Biochemist: The target is a phosphopantetheine-containing protein from Actinomycetes.

Target sequence: MAVYEGAVAQVWADVIGVDVSEVDTVTSFFDVGGNSFLLIKLVDELNSVLGIETDIVALLEYSTIEEFVAHCNSRLDRAESEPA

Starting antibody Fv, numbered sequentially along each chain: VH: QVQLQESGPGLVKPSETLSLTCTVSGGSISEKFVYWGWIRQPPGKGLEWIGSIDSRGRTYYNPSLKSRVTISVDTSKNQFSLKMNSMTAADTAVYYCAREDEIFRRGRRRESFLVFQYWGQGTLVTVSS VL: QSALTQPPSVSGAPGQRVAISCTGSSANIRAGRYVHWYQQLPRTAPKLLIYGNSNRASGVPDRFSGSQSGTSASLVITGLQPEDEADYFCQSEGSSATVRVFGTGTKVTVL

Co-folded model of the target and the binder:
């Protein structure tokens, strides 16, 4: 399923406890008040609210909204272009 | 309420470069989570997406047009622009600028969709010698 | 990117039902990707009608409905009205989420 920055930003904002207008898509989760405990909650909320399949490793590697969304969509594009 | 207005020449000679500008009012070109797009429509034919640009200046182009298209933003004028090189008669069309919004369906799961929510009135560009 | 295929025209009398198909490929119309529909009245810009396959935009009457199955989508107008005479375009993402593809367009004529 395609993923967009606005939806991810809203989940981030809810997890951190800020308004979505304060969220910067190029700043790391850990630089805006995120920590290890909030990371677990973020993964759970992304999966449950947006219906995507992500994990802690993905968020550690792609820790900005911009990077994370690009990663999710590149996985989607590659999976759909490859035969079973 | 956001409004968009295209401006630029209505006539372009073959092989020359088209240059169009979209002026945004009632909102900011720097709005987060939106994309600013160009779409064209040859007379009596369908719509063709040319490309889009986001608030950070990242560009996305129709692969079939990418080699001759440049989209840019001027935040000081609240405008974004289209340049298209090597114009031919096949490029004669109405050119629209548009804003693509992320909208949400309310419910148990918050799905979102990117849609062309606001459109300019369109400007006819004719390619003729 | 190839345009999505739509019939060039459909027609119906007031009160009748018309359906417009939008045929793509697995690259652009499939489960997990969405089709949107735009209405273009004569000499005006397109206007969002249906988004996410089946959701009506604000102010759109419930006689408009959309669906998606396999590599095709459909727009259905029931209770056809004279003001529904317009061009209708489907739109999807292309081979990637950053590419947009429109349909060839369908002219609806009210007899």

Structural biologist: Every structure and outcome here is computed, with no measured affinity behind it.

Biochemist: What happens with heavy F113Y and L114Y plus light Y34F and S95T?

Structural biologist: The design ranks far worse than the start, which remains the running best. In CDR-H3, heavy Leu114 originally packs against target Tyr4, while the other three residues only graze the target. The variant has no reliable pose, so the contacts cannot explain the drop.

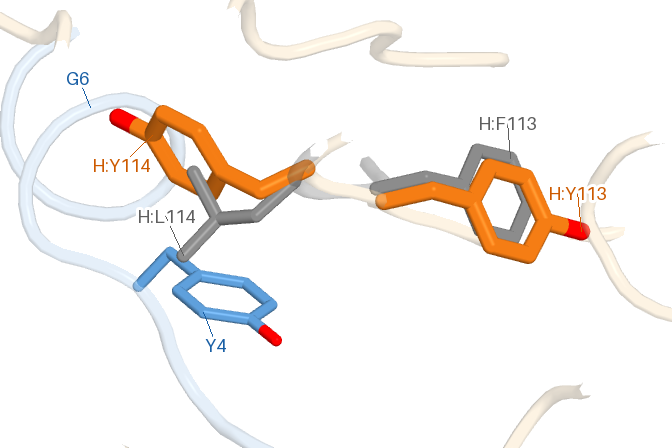
Heavy L114Y and F113Y near target Tyr4 and Gly6, with old side chains gray, new ones orange and target residues blue. Dashes in these pictures mark polar contacts in a single prediction; the discussion ignores those that don't recur across predictions.

Biochemist: And heavy D54N with light A97V?

Structural biologist: This ranks better and becomes the running best. In CDR-L3, light Ala97 reaches only target Asn73. Valine also packs against Ala2 and Leu76, and its backbone hydrogen-bonds to Asp77. Its branched side chain plausibly covers that patch better. Heavy 54 makes no lasting contact either way, though its contribution cannot be excluded.

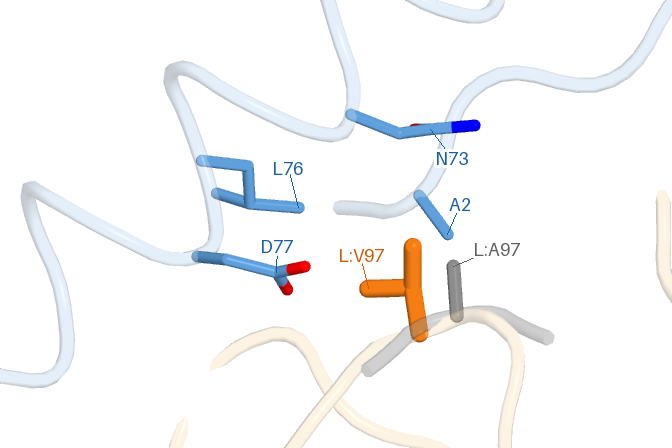
Light A97V with target Ala2, Asn73, Leu76 and Asp77.

Biochemist: What about heavy N54S and light R33Y?

Structural biologist: It scores below the running best. Light Arg33, in CDR-L1, forms a salt bridge with target Glu80, whereas neutral tyrosine merely brushes Met1, Leu76 and Asp77. Light Tyr34 also loses its packing against target Met1. Those losses may be responsible, since heavy 54 still has no steady partner.

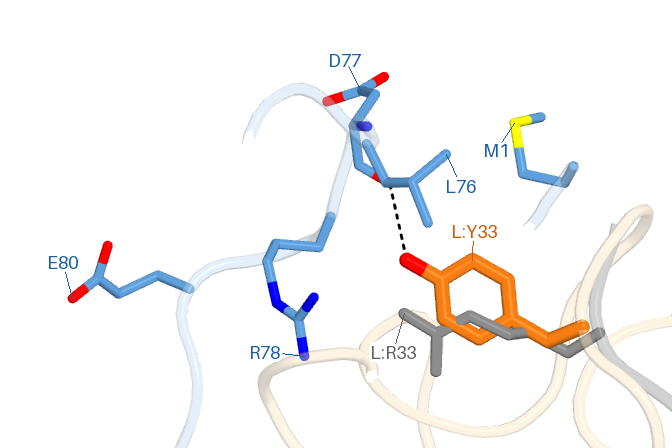
Light R33Y with target Met1, Leu76, Asp77, Arg78 and Glu80.

Biochemist: How do heavy K32R and R56D fare?

Structural biologist: They give a poorer predicted binder. Heavy Arg56, in CDR-H2, bridges target Glu5 and Glu66. Aspartate keeps the hydrogen bond to Thr25 but puts negative charge beside Glu5, a likely penalty. In CDR-H1, Lys32 bonds to the target backbone at Ser21 and Val23, and arginine retains only the latter.

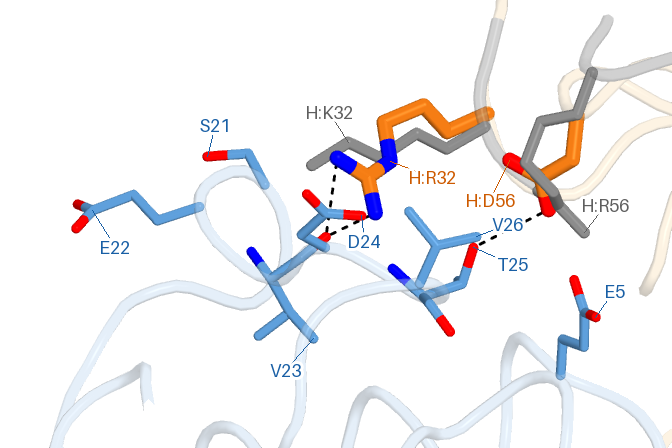
Heavy K32R and R56D with target Glu5 and the stretch from Ser21 to Val26.

Biochemist: Suppose heavy K32R comes with heavy R58Y and E102Q and light G32I?

Structural biologist: That ranks far worse. In the running best, heavy Arg58 pairs with target Glu66, and heavy Glu102 hydrogen-bonds to the backbone of Gly6 and Ala7. Glutamine may suit those helical backbone groups less well than a carboxylate, but without a trustworthy pose, no substitution can be singled out.

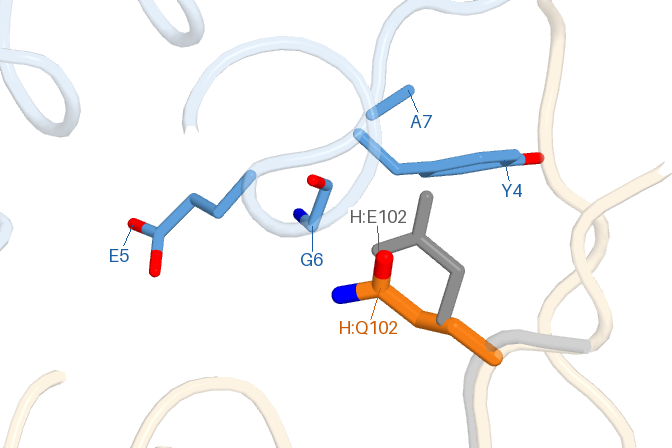
Heavy E102Q laid onto the earlier design's pose, with target Tyr4, Glu5, Gly6 and Ala7.

Biochemist: What do heavy Y35F and light R33K do?

Structural biologist: The ranking is about level, and the running best stays. Lysine preserves the salt bridge to target Glu80, so either positive side chain seems to serve here. Heavy 35 gives up only a glancing contact with target Glu5. Light Glu93 loses its hydrogen bond to target Tyr4 and sits near Glu80, at no evident net cost.

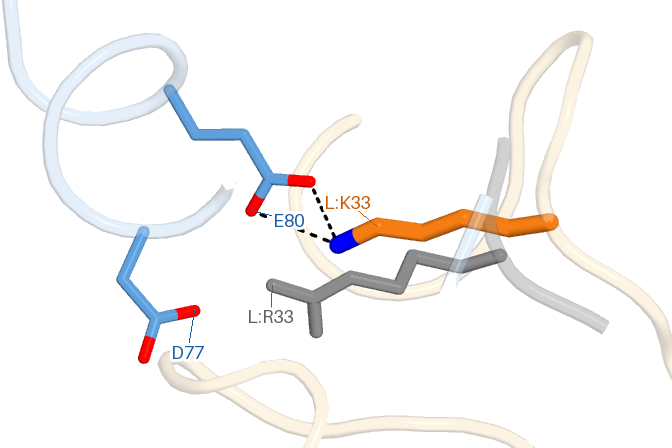
Light R33K with target Asp77 and Glu80.

Biochemist: And heavy R110S with light R30F and A57P?

Structural biologist: This scores above the running best and replaces it. At heavy 110, in CDR-H3, arginine's packing against target Val49 gives way to a bond between backbones. Light Phe30 only grazes target Arg78, and light 30 and 33 both lose their Glu80 salt bridges. However, light Gly32, Arg33 and Ser95 gain hydrogen bonds to the target backbone at Ala2, Leu76 and Arg78, respectively, which may outweigh that loss. Light 57 stays out of contact.

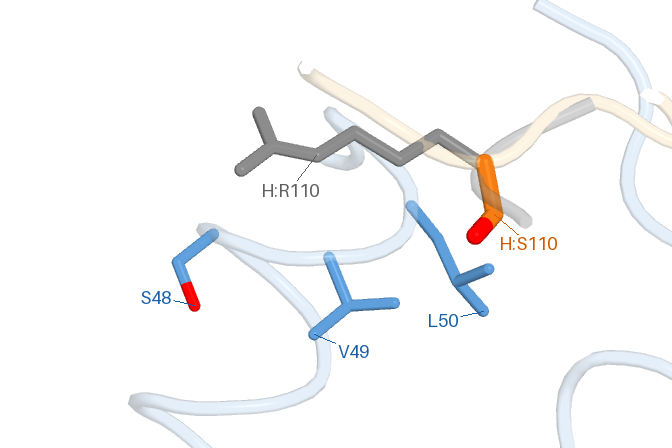
Heavy R110S with target Ser48, Val49 and Leu50.

Biochemist: What about heavy S110R and light F30R, E93L and V97A?

Structural biologist: The design ranks worse. The Glu80 salt bridges return, but the four backbone bonds just gained disappear. Light Leu93 cannot hydrogen-bond to target Tyr4, and light Ala97 no longer packs against Ala2 or Leu76. This suggests that close fit matters more here than charge pairing with Glu80.

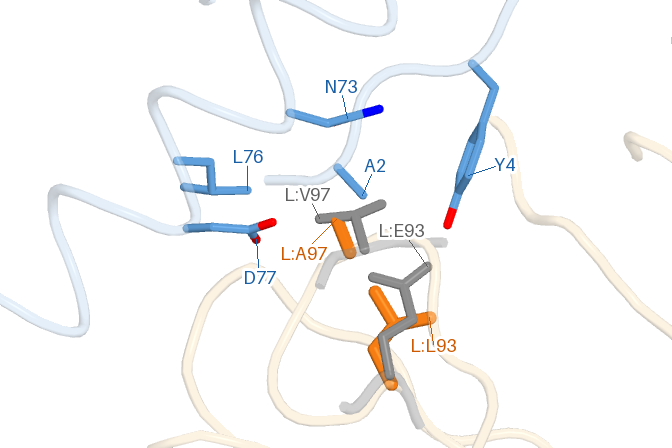
Light V97A and E93L with target Ala2, Tyr4, Asn73, Leu76 and Asp77.

Biochemist: How about heavy R105L and Q117L with light I29A and A31L?

Structural biologist: It is a better predicted binder, and the new running best. In CDR-L1, Ala29 makes a backbone hydrogen bond to target Arg78 that isoleucine lacks, while position 31 loses a faint contact with Leu76. Neither heavy position steadily touches the target, but heavy Arg106 gains a salt bridge to target Asp14. The benefit may come through loop positioning.

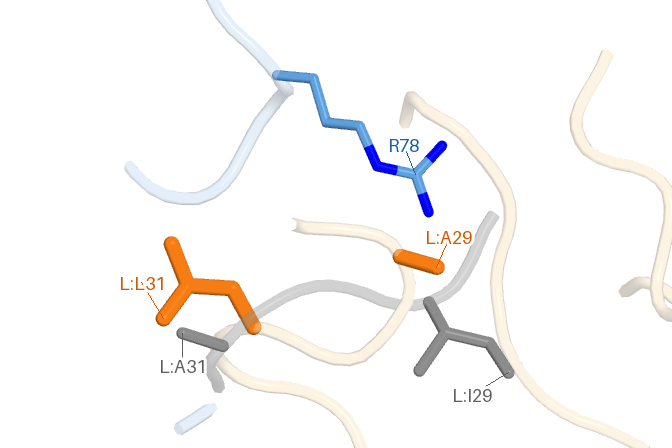
Light I29A and A31L with target Arg78.

Biochemist: What comes of heavy F104L, S110T and L114Y with light E93S?

Structural biologist: It scores far below the running best. Heavy Phe104, in CDR-H3, lies against target Ala7, Gln10 and Leu50, but leucine reaches only Gly6 and Ala7. Heavy Thr110 keeps the Val49 bond, and heavy Tyr114 still meets Tyr4. Light Ser93 loses its Tyr4 bond, and the Asp14 bridge goes too. Reduced coverage at 104 is one plausible cause.

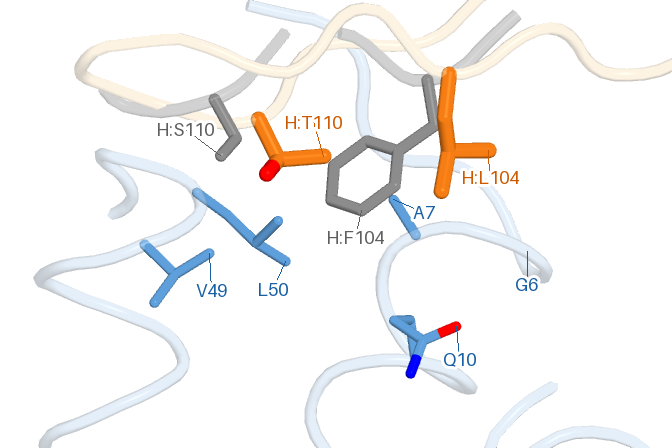
Heavy F104L and S110T with target Gly6, Ala7, Gln10, Val49 and Leu50.

Biochemist: And heavy F104S and L114Y with light Y34M and S95K?

Structural biologist: That ranks far worse, with no dependable pose to explain why. The substitutions replace heavy Phe104's ring and disturb positions contacting target Tyr4, Met1 and Arg78. Every design containing L114Y so far falls sharply, though always with other changes.

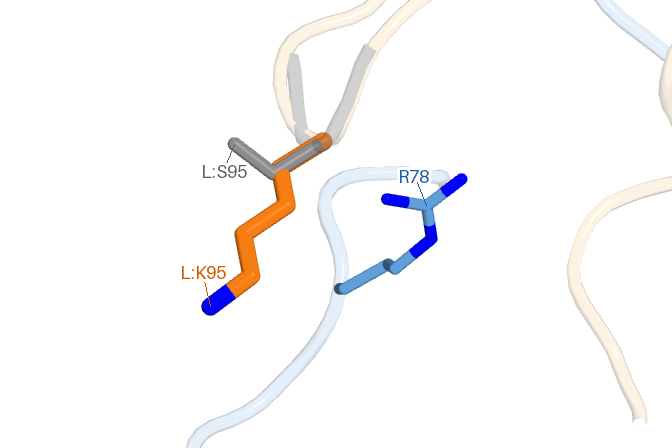
Light S95K laid onto the earlier design's pose, with target Arg78.

Biochemist: What about heavy F104E and L117Q with light A29I and V97A?

Structural biologist: The result is a much poorer predicted binder. Heavy Glu104 retains only target Ala7, and a charged group probably suits this largely nonpolar patch badly. Light Ile29 loses the Arg78 bond, light Ala97 trades Asn73 and Leu76 for Ala2, and the Asp14 bridge disappears.

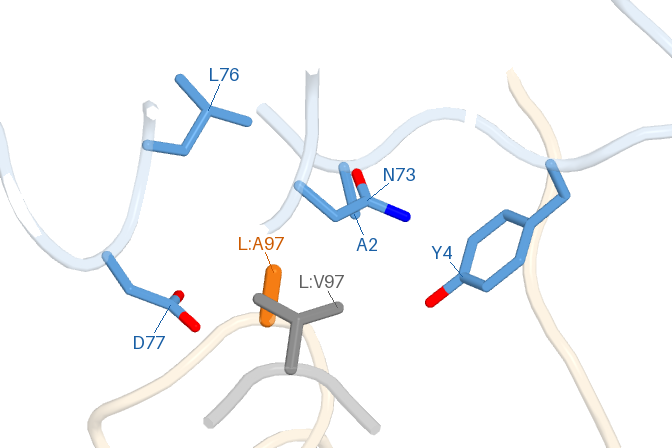
Light V97A with target Ala2, Tyr4, Asn73, Leu76 and Asp77.

Biochemist: How does heavy F104T do with light R33Y and G94Y?

Structural biologist: It ranks far below the running best. Heavy Thr104 has no steady contact, and light 94 has none before or after. Light Tyr33 removes a positive charge near target Arg78 but only skims Met1 and Glu80, while light Val97 loses its Asp77 bond. Four different replacements of Phe104 now accompany large drops, implicating its ring without isolating it.

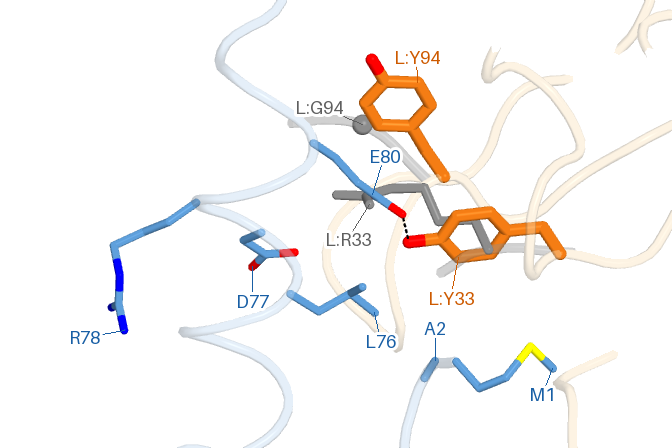
Light R33Y and G94Y with target Met1, Ala2, Leu76, Asp77, Arg78 and Glu80.

Biochemist: And light S26Y, S95V and S96D?

Structural biologist: This ranks worse. In CDR-L3, Ser95's backbone bond to target Arg78 gives way to valine packing against Glu80. Light Ser96 only brushes target Asp77, and aspartate there brings two negative charges together. Either change could hurt, while light 26 stays out of contact.

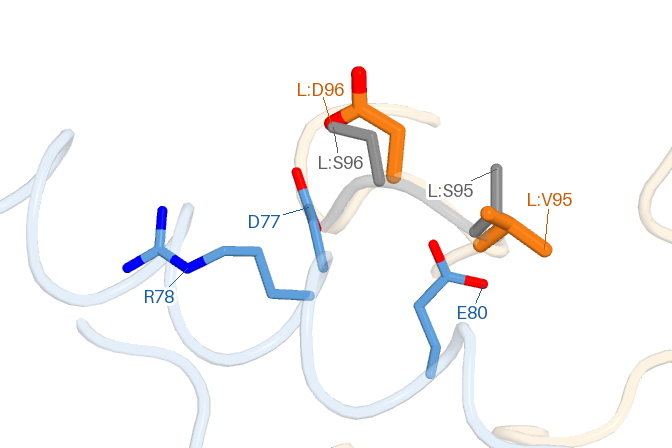
Light S95V and S96D with target Asp77, Arg78 and Glu80.

Biochemist: What happens with heavy R56K and F113V?

Structural biologist: The pair scores below the running best. Heavy Lys56 still packs against target Val26 but loses Glu5, Glu66 and Thr25. Charge alone seems insufficient, as arginine's broad guanidinium can bond to several partners at once. Heavy 113 grazes target Tyr4 either way, and the Asp14 bridge and Val49 bond also vanish.

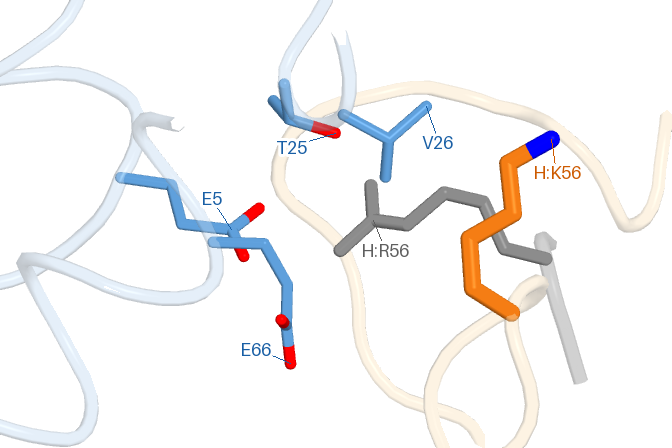
Heavy R56K with target Glu5, Thr25, Val26 and Glu66.

Biochemist: What about heavy S30G and E111Y with light A29Q and E93P?

Structural biologist: This ranks better and takes over as the running best. Light Gln29 keeps the backbone bond to target Arg78, while light Pro93 gives up the Tyr4 hydrogen bond, which appears dispensable. Neither heavy position makes steady contact. Elsewhere, heavy Arg109 gains packing and a hydrogen bond at target Leu50, and light Ser95 bonds to Glu80, so the benefit may be indirect.

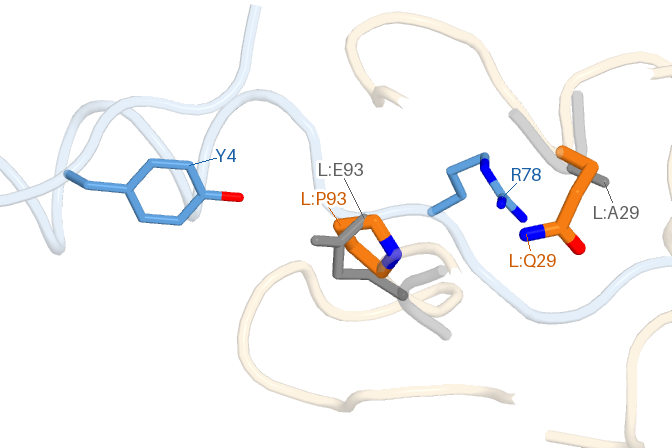
Light A29Q and E93P with target Tyr4 and Arg78.

Biochemist: Which design is best overall?

Structural biologist: That one, which ranks far better than the start and has a confidently predicted interface.

Its sequence is: VH: QVQLQESGPGLVKPSETLSLTCTVSGGSIGEKFVYWGWIRQPPGKGLEWIGSINSRGRTYYNPSLKSRVTISVDTSKNQFSLKMNSMTAADTAVYYCAREDEIFLRGRRSYSFLVFLYWGQGTLVTVSS VL: QSALTQPPSVSGAPGQRVAISCTGSSANQFLGRYVHWYQQLPRTAPKLLIYGNSNRPSGVPDRFSGSQSGTSASLVITGLQPEDEADYFCQSPGSSVTVRVFGTGTKVTVL

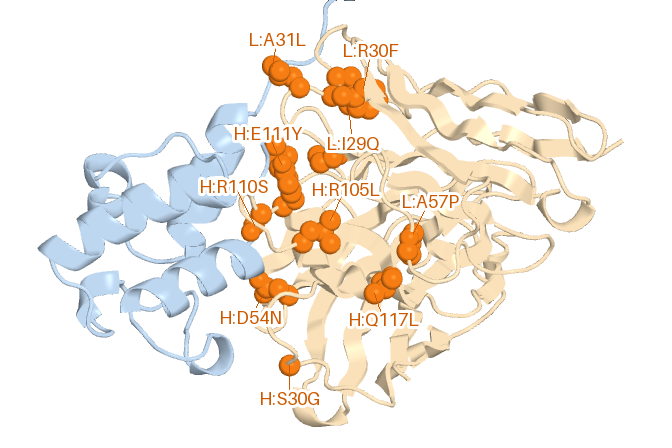
The whole final complex, with the target pale blue, the binder pale orange and side chains differing from the start as orange spheres.

Biochemist: So what does this target want from a binder?

Structural biologist: On the heavy chain, the predictions favor Arg56 between target Glu5 and Glu66, and Phe104 against Ala7 and Gln10. Heavy Phe33 and Leu114 supply nonpolar packing around target Gly6 and Tyr4, while heavy Lys32, Glu102 and Ser110 bond to the target backbone. Heavy Arg106 pairs with target Asp14.

On the light chain, they favor a branched Val97 against target Asn73 and Leu76, with Gln29, Gly32, Arg33 and Ser95 hydrogen-bonding around Ala2 and Leu76 to Arg78. Salt bridges to Glu80 look expendable.

They disfavor acidic side chains beside target Glu5 or Asp77, lysine at heavy 56, smaller residues at heavy 104, and tyrosine at heavy 114 or light 33. Each preference is inferred from substitutions made in combination.